User: The target is a protein-tyrosine-phosphatase from unclassified Quinella, possibly a single domain of it: MVKILFVCSGNTGRSPMAQFVMQKLIDDAGLSGKISVASAASKPTEGGKLHEGIAAKLREENIPYGEHTARQITPADYAENNLIICMDAGNVEQVKAIVGGDPDEKISMILDKDIPWDKNGFATTYADILRGCQALLKKLRM

The starting nanobody, numbered sequentially along its chain, is: QVQLVETGGGLVQPGGSLRLSCTASGFIFNSRAMTWYRQAPGKQRELVAVINGSSGNANYTDSVRGRFTISRDNTKNMVYLQMNSLKPEDTAVYYCNVLLRESWGQGTQVTVSS

Predicted starting complex, target first:
Amino acid sequence: MVKILFVCSGNTGRSPMAQFVMQKLIDDAGLSGKISVASAASKPTEGGKLHEGIAAKLREENIPYGEHTARQITPADYAENNLIICMDAGNVEQVKAIVGGDPDEKISMILDKDIPWDKNGFATTYADILRGCQALLKKLRM
Amino acid sequence: QVQLVETGGGLVQPGGSLRLSCTASGFIFNSRAMTWYRQAPGKQRELVAVINGSSGNANYTDSVRGRFTISRDNTKNMVYLQMNSLKPEDTAVYYCNVLLRESWGQGTQVTVSS
């Protein structure tokens, strides 16, 4: 399977949303045996849970989600994943520092722009994440 | 510019073996995850295998697991697909590519027929 890791700063909002949105897209396409997704943080609060505003947005959009606990990205994650997809440019720099660079050129942003953490803009955040996940899936199928 | 050339296809009987080769140029090969896809007549192109750049970790679709092996030689900029225990269902054009790249070469035809 192609292994994808989504990363944001805290792993309570943007990156778990990307994980759950991408998982639904994968399942709907019949690709569960070919693509796997997870998420992690560059700078987590230990034990952080899925932000309730994000959970509410996922429910509104009929995106299944499971229990989630924030976790720190590690160098082992770098070795094991084929792609590491960040929400903003700050995430990219933090991940490179944590994992020791990007010799495999596998760290990139989900869009050509930052997806900021905006606790008042979850509709915009969802739309951007959906667009990025759809583009990523299209590349993996083409 | 990226160039990927697939070779090694052919006609083989069921249960036979083939080794596909992919010669890569125009990019930093050692760092990039490489893939094999296949496209059977009338079907969508599908992932077969992926191999990481630095770790060399390989992953396969269920239909080829245990029969196919992806490998790479970073000194020669080559990717390989060793295909054993071939079945008629493996008949397809096989393509190598860089992970996420959307441009494709000519591929190499594999035909498994009795």

Expert: All structures and effects on binding here are model predictions, with nothing measured.

User: What does S31K/L99Y do to the nanobody?

Expert: Predicted binding is sharply reduced. Originally, Ser31 in CDR1 hydrogen-bonds to target Glu105, and Leu99 in CDR3 nestles against target Val2, Asn82 and Leu83. The variant has no reliable docked position, and neither swap can be blamed individually.

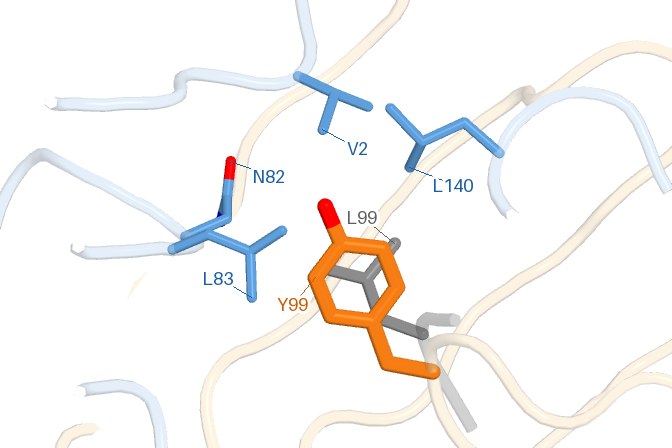
L99Y near target Val2, Asn82, Leu83 and Leu140, with the old side chain gray, the new one orange and target residues blue. The close-ups each come from a single predicted structure, whose polar contacts are dashed; only those that persist from model to model count as bonds in the text.

User: What about V50L, in CDR2?

Expert: It is predicted to be harmful. The binder's Val50 touches target Val2 and Asn82, whereas leucine keeps only Asn82. Binder Leu99 also loses Val2, and despite a new salt bridge elsewhere, the longer side chain seems to unsettle the fit.

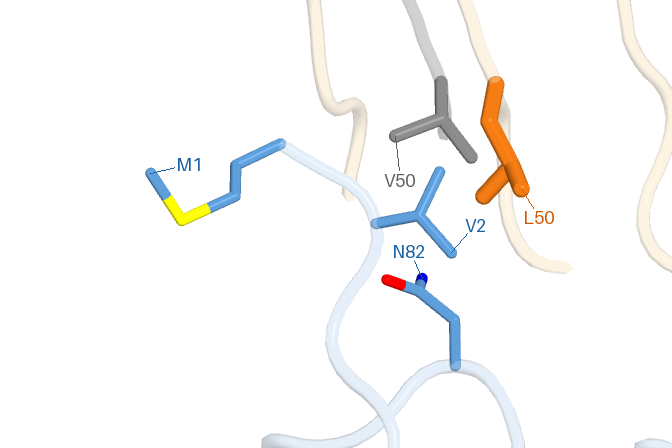
V50L beside target Met1, Val2 and Asn82.

User: And L100Y, in CDR3?

Expert: This is expected to reduce affinity greatly. The binder's Leu100 sits in a hydrophobic patch of target Leu83, Leu136 and Leu140. With tyrosine the binding mode becomes uncertain, perhaps because a rigid ring with a polar tip fits poorly there.

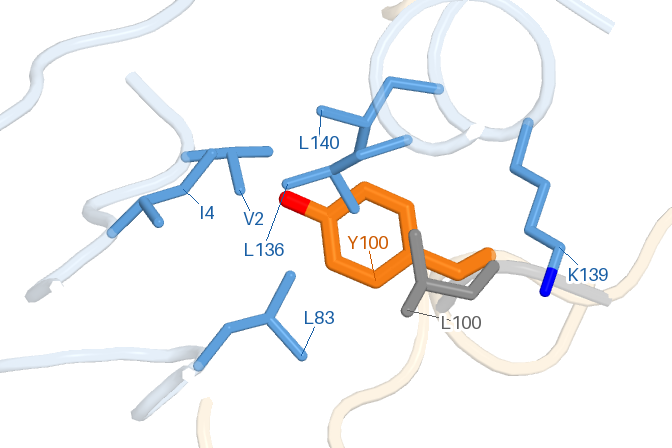
L100Y laid onto the earlier pose, near target Leu83, Leu136 and Leu140.

User: How does N52L/S55N fare?

Expert: It is predicted to weaken binding severely. Both original CDR2 residues hydrogen-bond to the backbone of target Ala79, and Asn52 also bonds to target Asn82. No dependable complex emerges. Leucine's side chain cannot make those bonds, though either swap could be responsible.

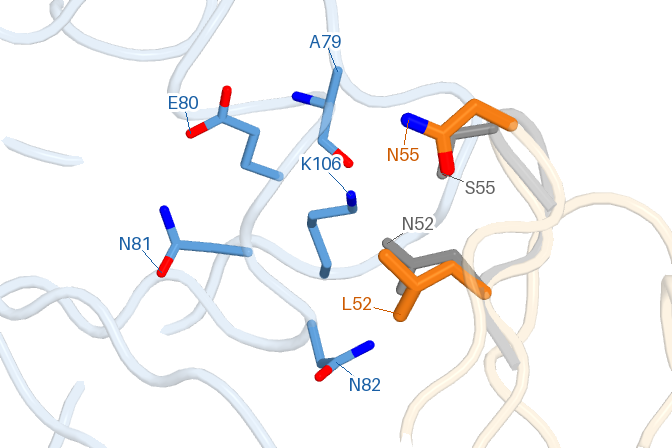
N52L/S55N laid onto the earlier pose, near target Ala79, Asn81 and Asn82.

User: What happens with L99V?

Expert: Predicted binding is greatly reduced, and the nanobody's placement becomes unclear. Valine is hydrophobic too, but shorter and branched nearer the backbone, so it probably cannot fill leucine's space against target Val2, Asn82 and Leu83.

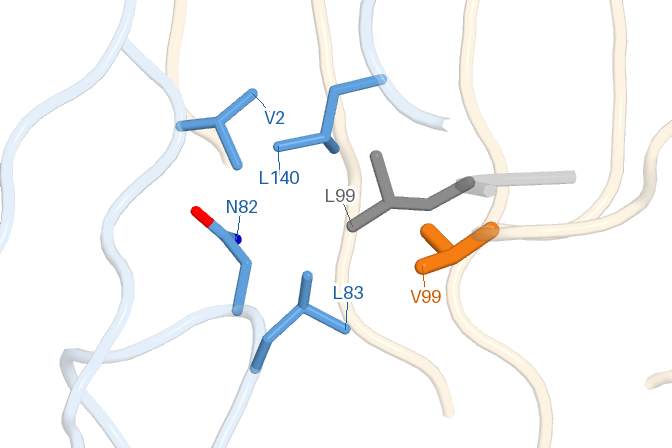
L99V among target Val2, Asn82 and Leu83.

User: Next is G53Y, in CDR2.

Expert: That is predicted to be very harmful. The binder's Gly53 only grazes target Asp104, and the variant docks unreliably. Glycine may allow a close approach or a loop shape that tyrosine prevents.

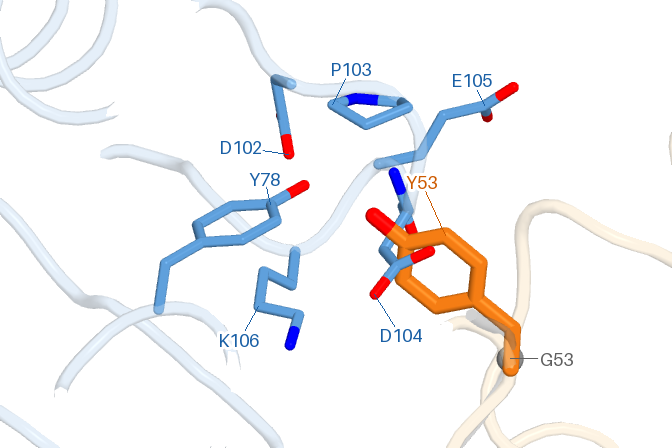
G53Y laid onto the earlier pose, near target Pro103, Asp104 and Glu105.

User: What about S31D/V50R?

Expert: The pair is expected to reduce affinity substantially, leaving no trustworthy arrangement. Aspartate could be repelled by target Asp104 and Glu105, while arginine brings bulk and charge where valine meets target Val2. Their effects cannot be separated.

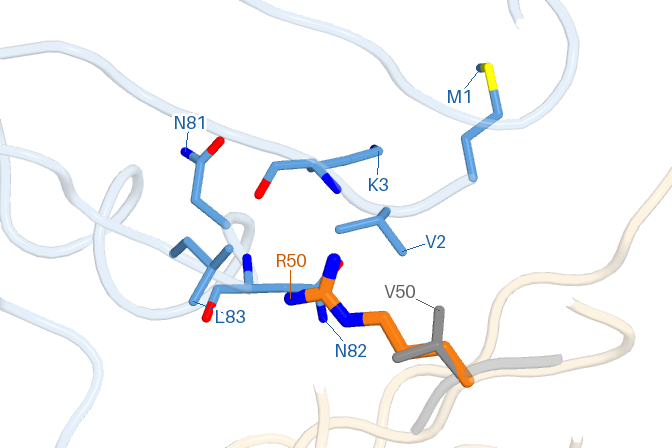
V50R laid onto the earlier pose, near target Val2, Lys3 and Asn82.

User: How does L100V compare with the incumbent, the best design so far?

Expert: It is predicted to weaken binding, so the starting design stays. Valine keeps target Leu83 and picks up Lys139, but loses Leu136 and Leu140. It appears too short to span the hydrophobic patch.

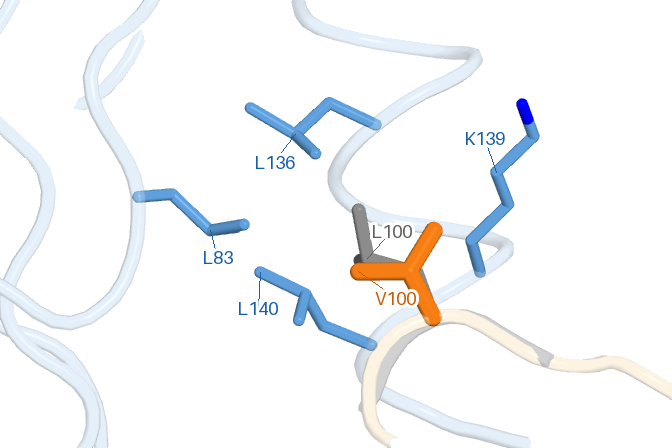
L100V facing target Leu83, Leu136, Lys139 and Leu140.

User: And S31H/L100Y?

Expert: Predicted binding is much reduced, with no settled complex. Histidine replaces the serine bonded to target Glu105, and tyrosine again replaces the leucine in the hydrophobic patch. L100Y alone has a similar result, so this says little about histidine.

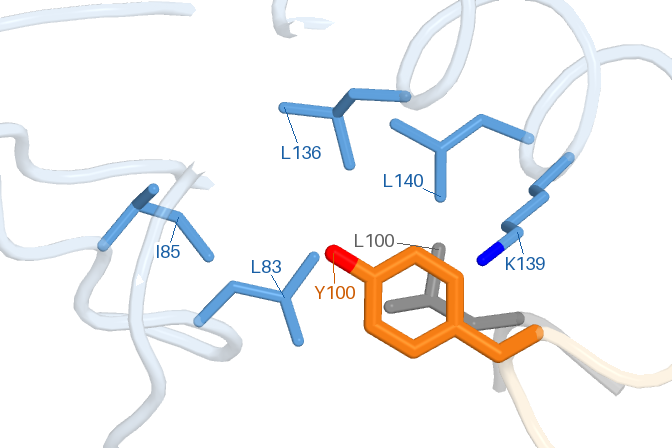
L100Y near target Leu83, Leu136 and Leu140.

User: What does S55W do?

Expert: It is predicted to be strongly harmful. The binder's Ser55 hydrogen-bonds to the backbone of target Ala79, and with tryptophan the docking is uncertain. Losing the hydroxyl, crowding the loop, or both could explain this.

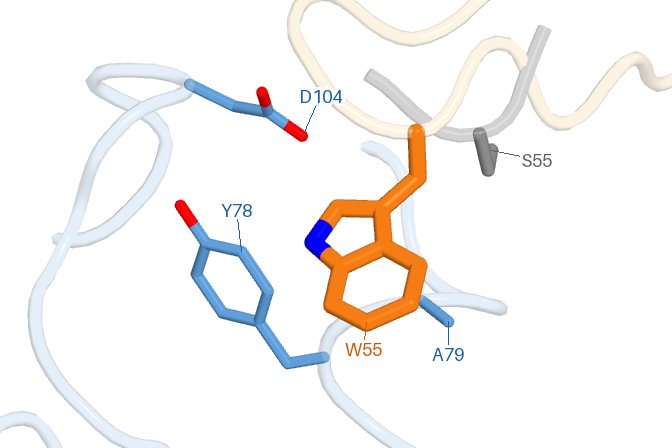
S55W near target Tyr78, Ala79 and Asp104.

User: What about its neighbor, with S54A?

Expert: This step is predicted to be helpful, and becomes the incumbent. Alanine gives up serine's side-chain hydrogen bond to target Asp104, but keeps the backbone bond and touches target Pro103. Binder Ser55 now bonds to Asp104, which may compensate for the missing hydroxyl.

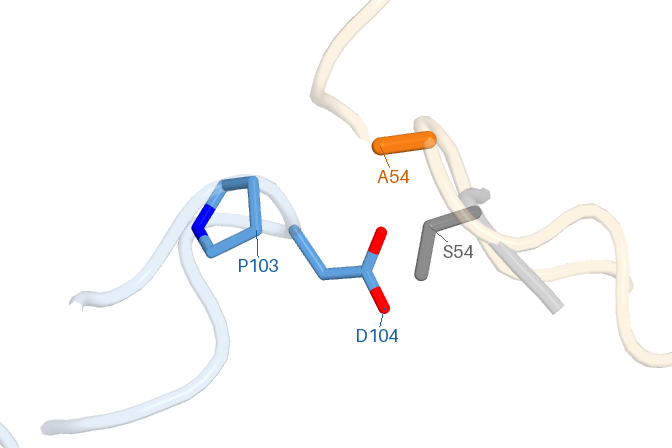
S54A beside target Pro103 and Asp104.

User: On that background, what does A54G/N57Y do?

Expert: It is expected to reduce affinity, so Ala54 and Asn57 stay. Glycine retains the backbone bond to target Asp104 but loses Pro103. Tyrosine trades asparagine's hydrogen bond to the target's Ala79 backbone for contact with Glu80. Either loss could matter.

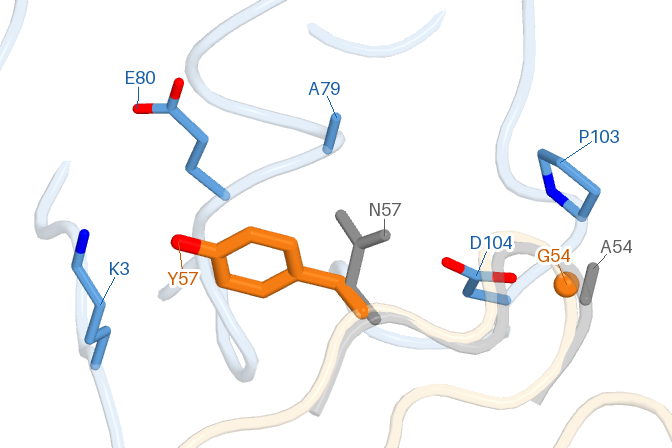
A54G/N57Y near target Ala79, Glu80, Pro103 and Asp104.

User: And N52T?

Expert: It is predicted to weaken binding greatly, and no convincing complex forms. In the incumbent, Asn52 hydrogen-bonds to target Asn82. Threonine is polar but shorter, suggesting that the amide's reach and geometry matter.

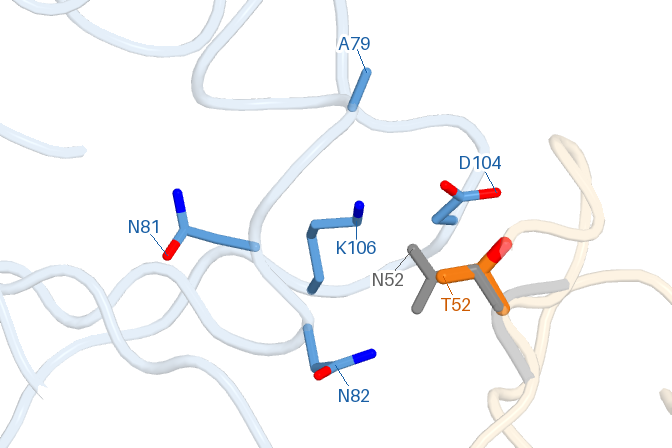
N52T near target Ala79, Asn81 and Asn82.

User: How about R101S, in CDR3?

Expert: Predicted binding is reduced. Neither arginine nor serine makes lasting contact with the target, so direct interactions don't explain it. Neighboring binder Glu102 loses target Lys139, hinting at an effect on loop shape.

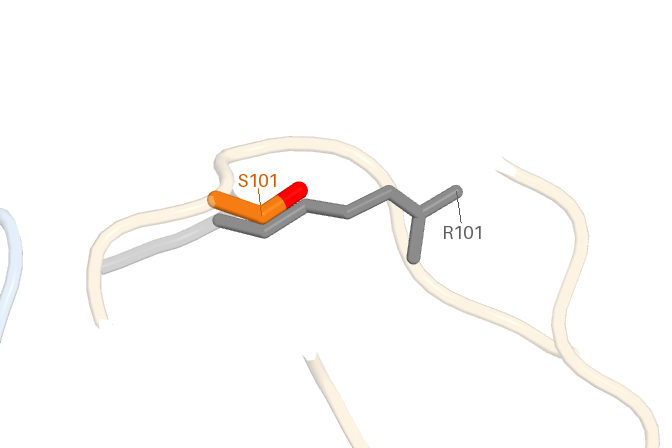
R101S, with no target residue close enough to be drawn.

User: What does I28T/A33V do in CDR1?

Expert: It is expected to enhance affinity greatly, and both swaps enter the incumbent. Position 28 has no persistent target contact before or after, while Val33 reaches target Lys106, which alanine does not. Binder Arg32 gains a salt bridge to target Glu105, and Asn52 and Gly53 gain hydrogen bonds to target Ala79 and Asp104, respectively, although Ala54 loses Pro103. Valine may help seat the loops, but neither swap is tested alone.

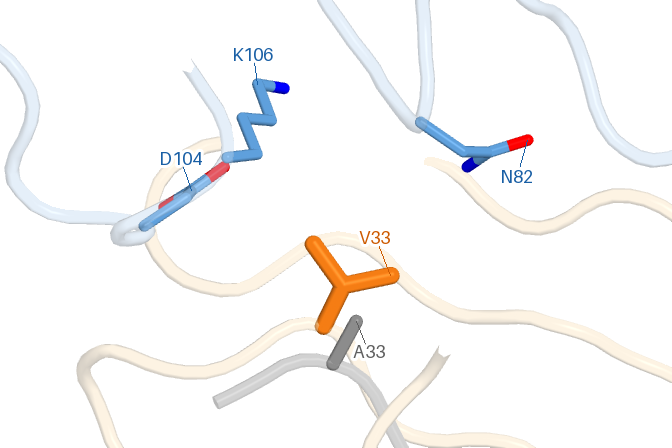
A33V near target Asn82, Asp104 and Lys106.

User: What follows from S31V?

Expert: This swap is predicted to be harmful. The binder's Ser31 now only skims target Pro103, Asp104 and Glu105. Valine rests against Pro103, but a hydrophobic group may suit this acidic loop less well than a small hydroxyl.

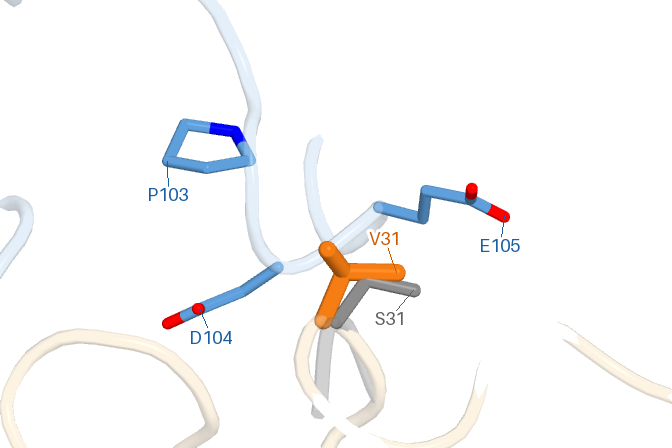
S31V beside target Pro103, Asp104 and Glu105.

User: And N59G, in CDR2?

Expert: Predicted binding is improved, making this the incumbent. The binder's Asn59 touches target Met1 and Lys3 and hydrogen-bonds to Asn82, whereas glycine merely brushes Met1. Lost contacts don't explain a gain, though removing the side chain might relieve crowding.

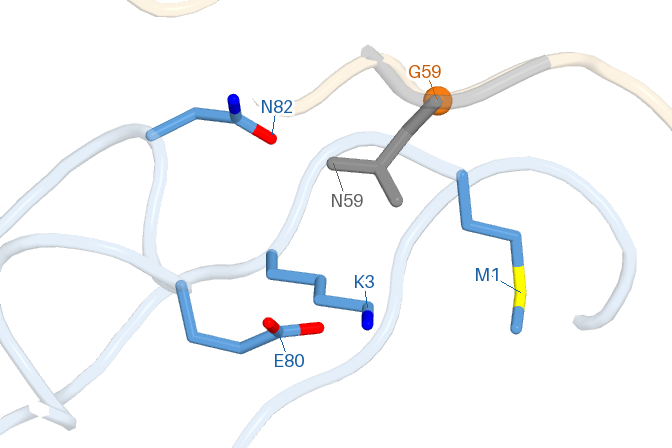
N59G near target Met1, Lys3 and Asn82.

User: What about L100M?

Expert: It is predicted to be harmless, with binding essentially unchanged, so the incumbent keeps leucine. Methionine preserves contact with target Leu83, Leu136 and Leu140 and adds Lys139. Its flexible hydrophobic chain apparently covers the patch about equally well.

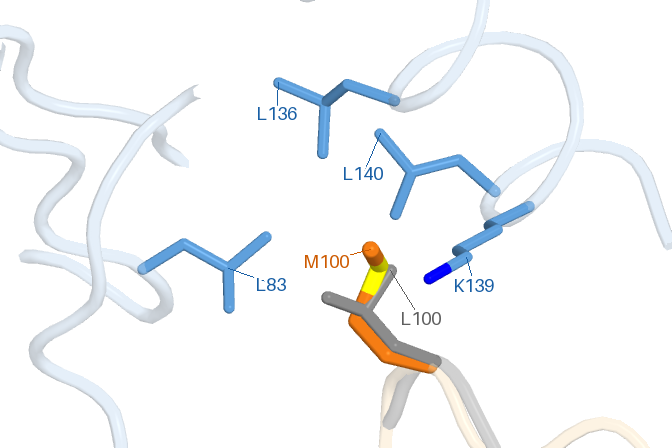
L100M against target Leu83, Leu136, Lys139 and Leu140.

User: Which design is best overall?

Expert: The one carrying I28T/A33V/S54A/N59G has a confidently modelled interface and far better predicted binding than the start: QVQLVETGGGLVQPGGSLRLSCTASGFTFNSRVMTWYRQAPGKQRELVAVINGASGNAGYTDSVRGRFTISRDNTKNMVYLQMNSLKPEDTAVYYCNVLLRESWGQGTQVTVSS

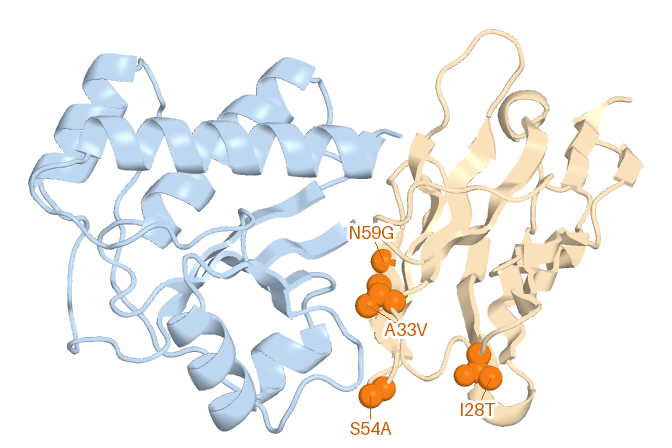
The whole final complex, with the target pale blue, the binder pale orange and side chains that differ from the start as orange spheres.

User: What does this target want from a binder?

Expert: The predictions favor closely fitted hydrophobic side chains beside a network of hydrogen bonds. Binder position 100 suits leucine or methionine against target Leu83, Leu136 and Leu140. Leu99 fits against target Asn82 and Leu83, and Val50 against Val2 and Asn82.

In CDR2, they favor Asn52, Ser55 and Asn57 bonding to the target's Ala79 backbone, small Gly53 and Ala54 offering their backbones to target Asp104, and glycine at 59. In CDR1, Ser31 stays, Arg32 pairs with target Glu105, and Val33, introduced with Thr28, meets target Lys106. The framework also takes part, though no swap tests it: Glu46 pairs with target Lys34, while Tyr37 and Arg45 bond to the backbone at the target's C-terminus.

The predictions argue against large aromatics at binder positions 53, 55 and 100, valine at 31, 99 or 100, leucine at 50 and threonine at 52. They also favor keeping Arg101, even though it has no steady target contact.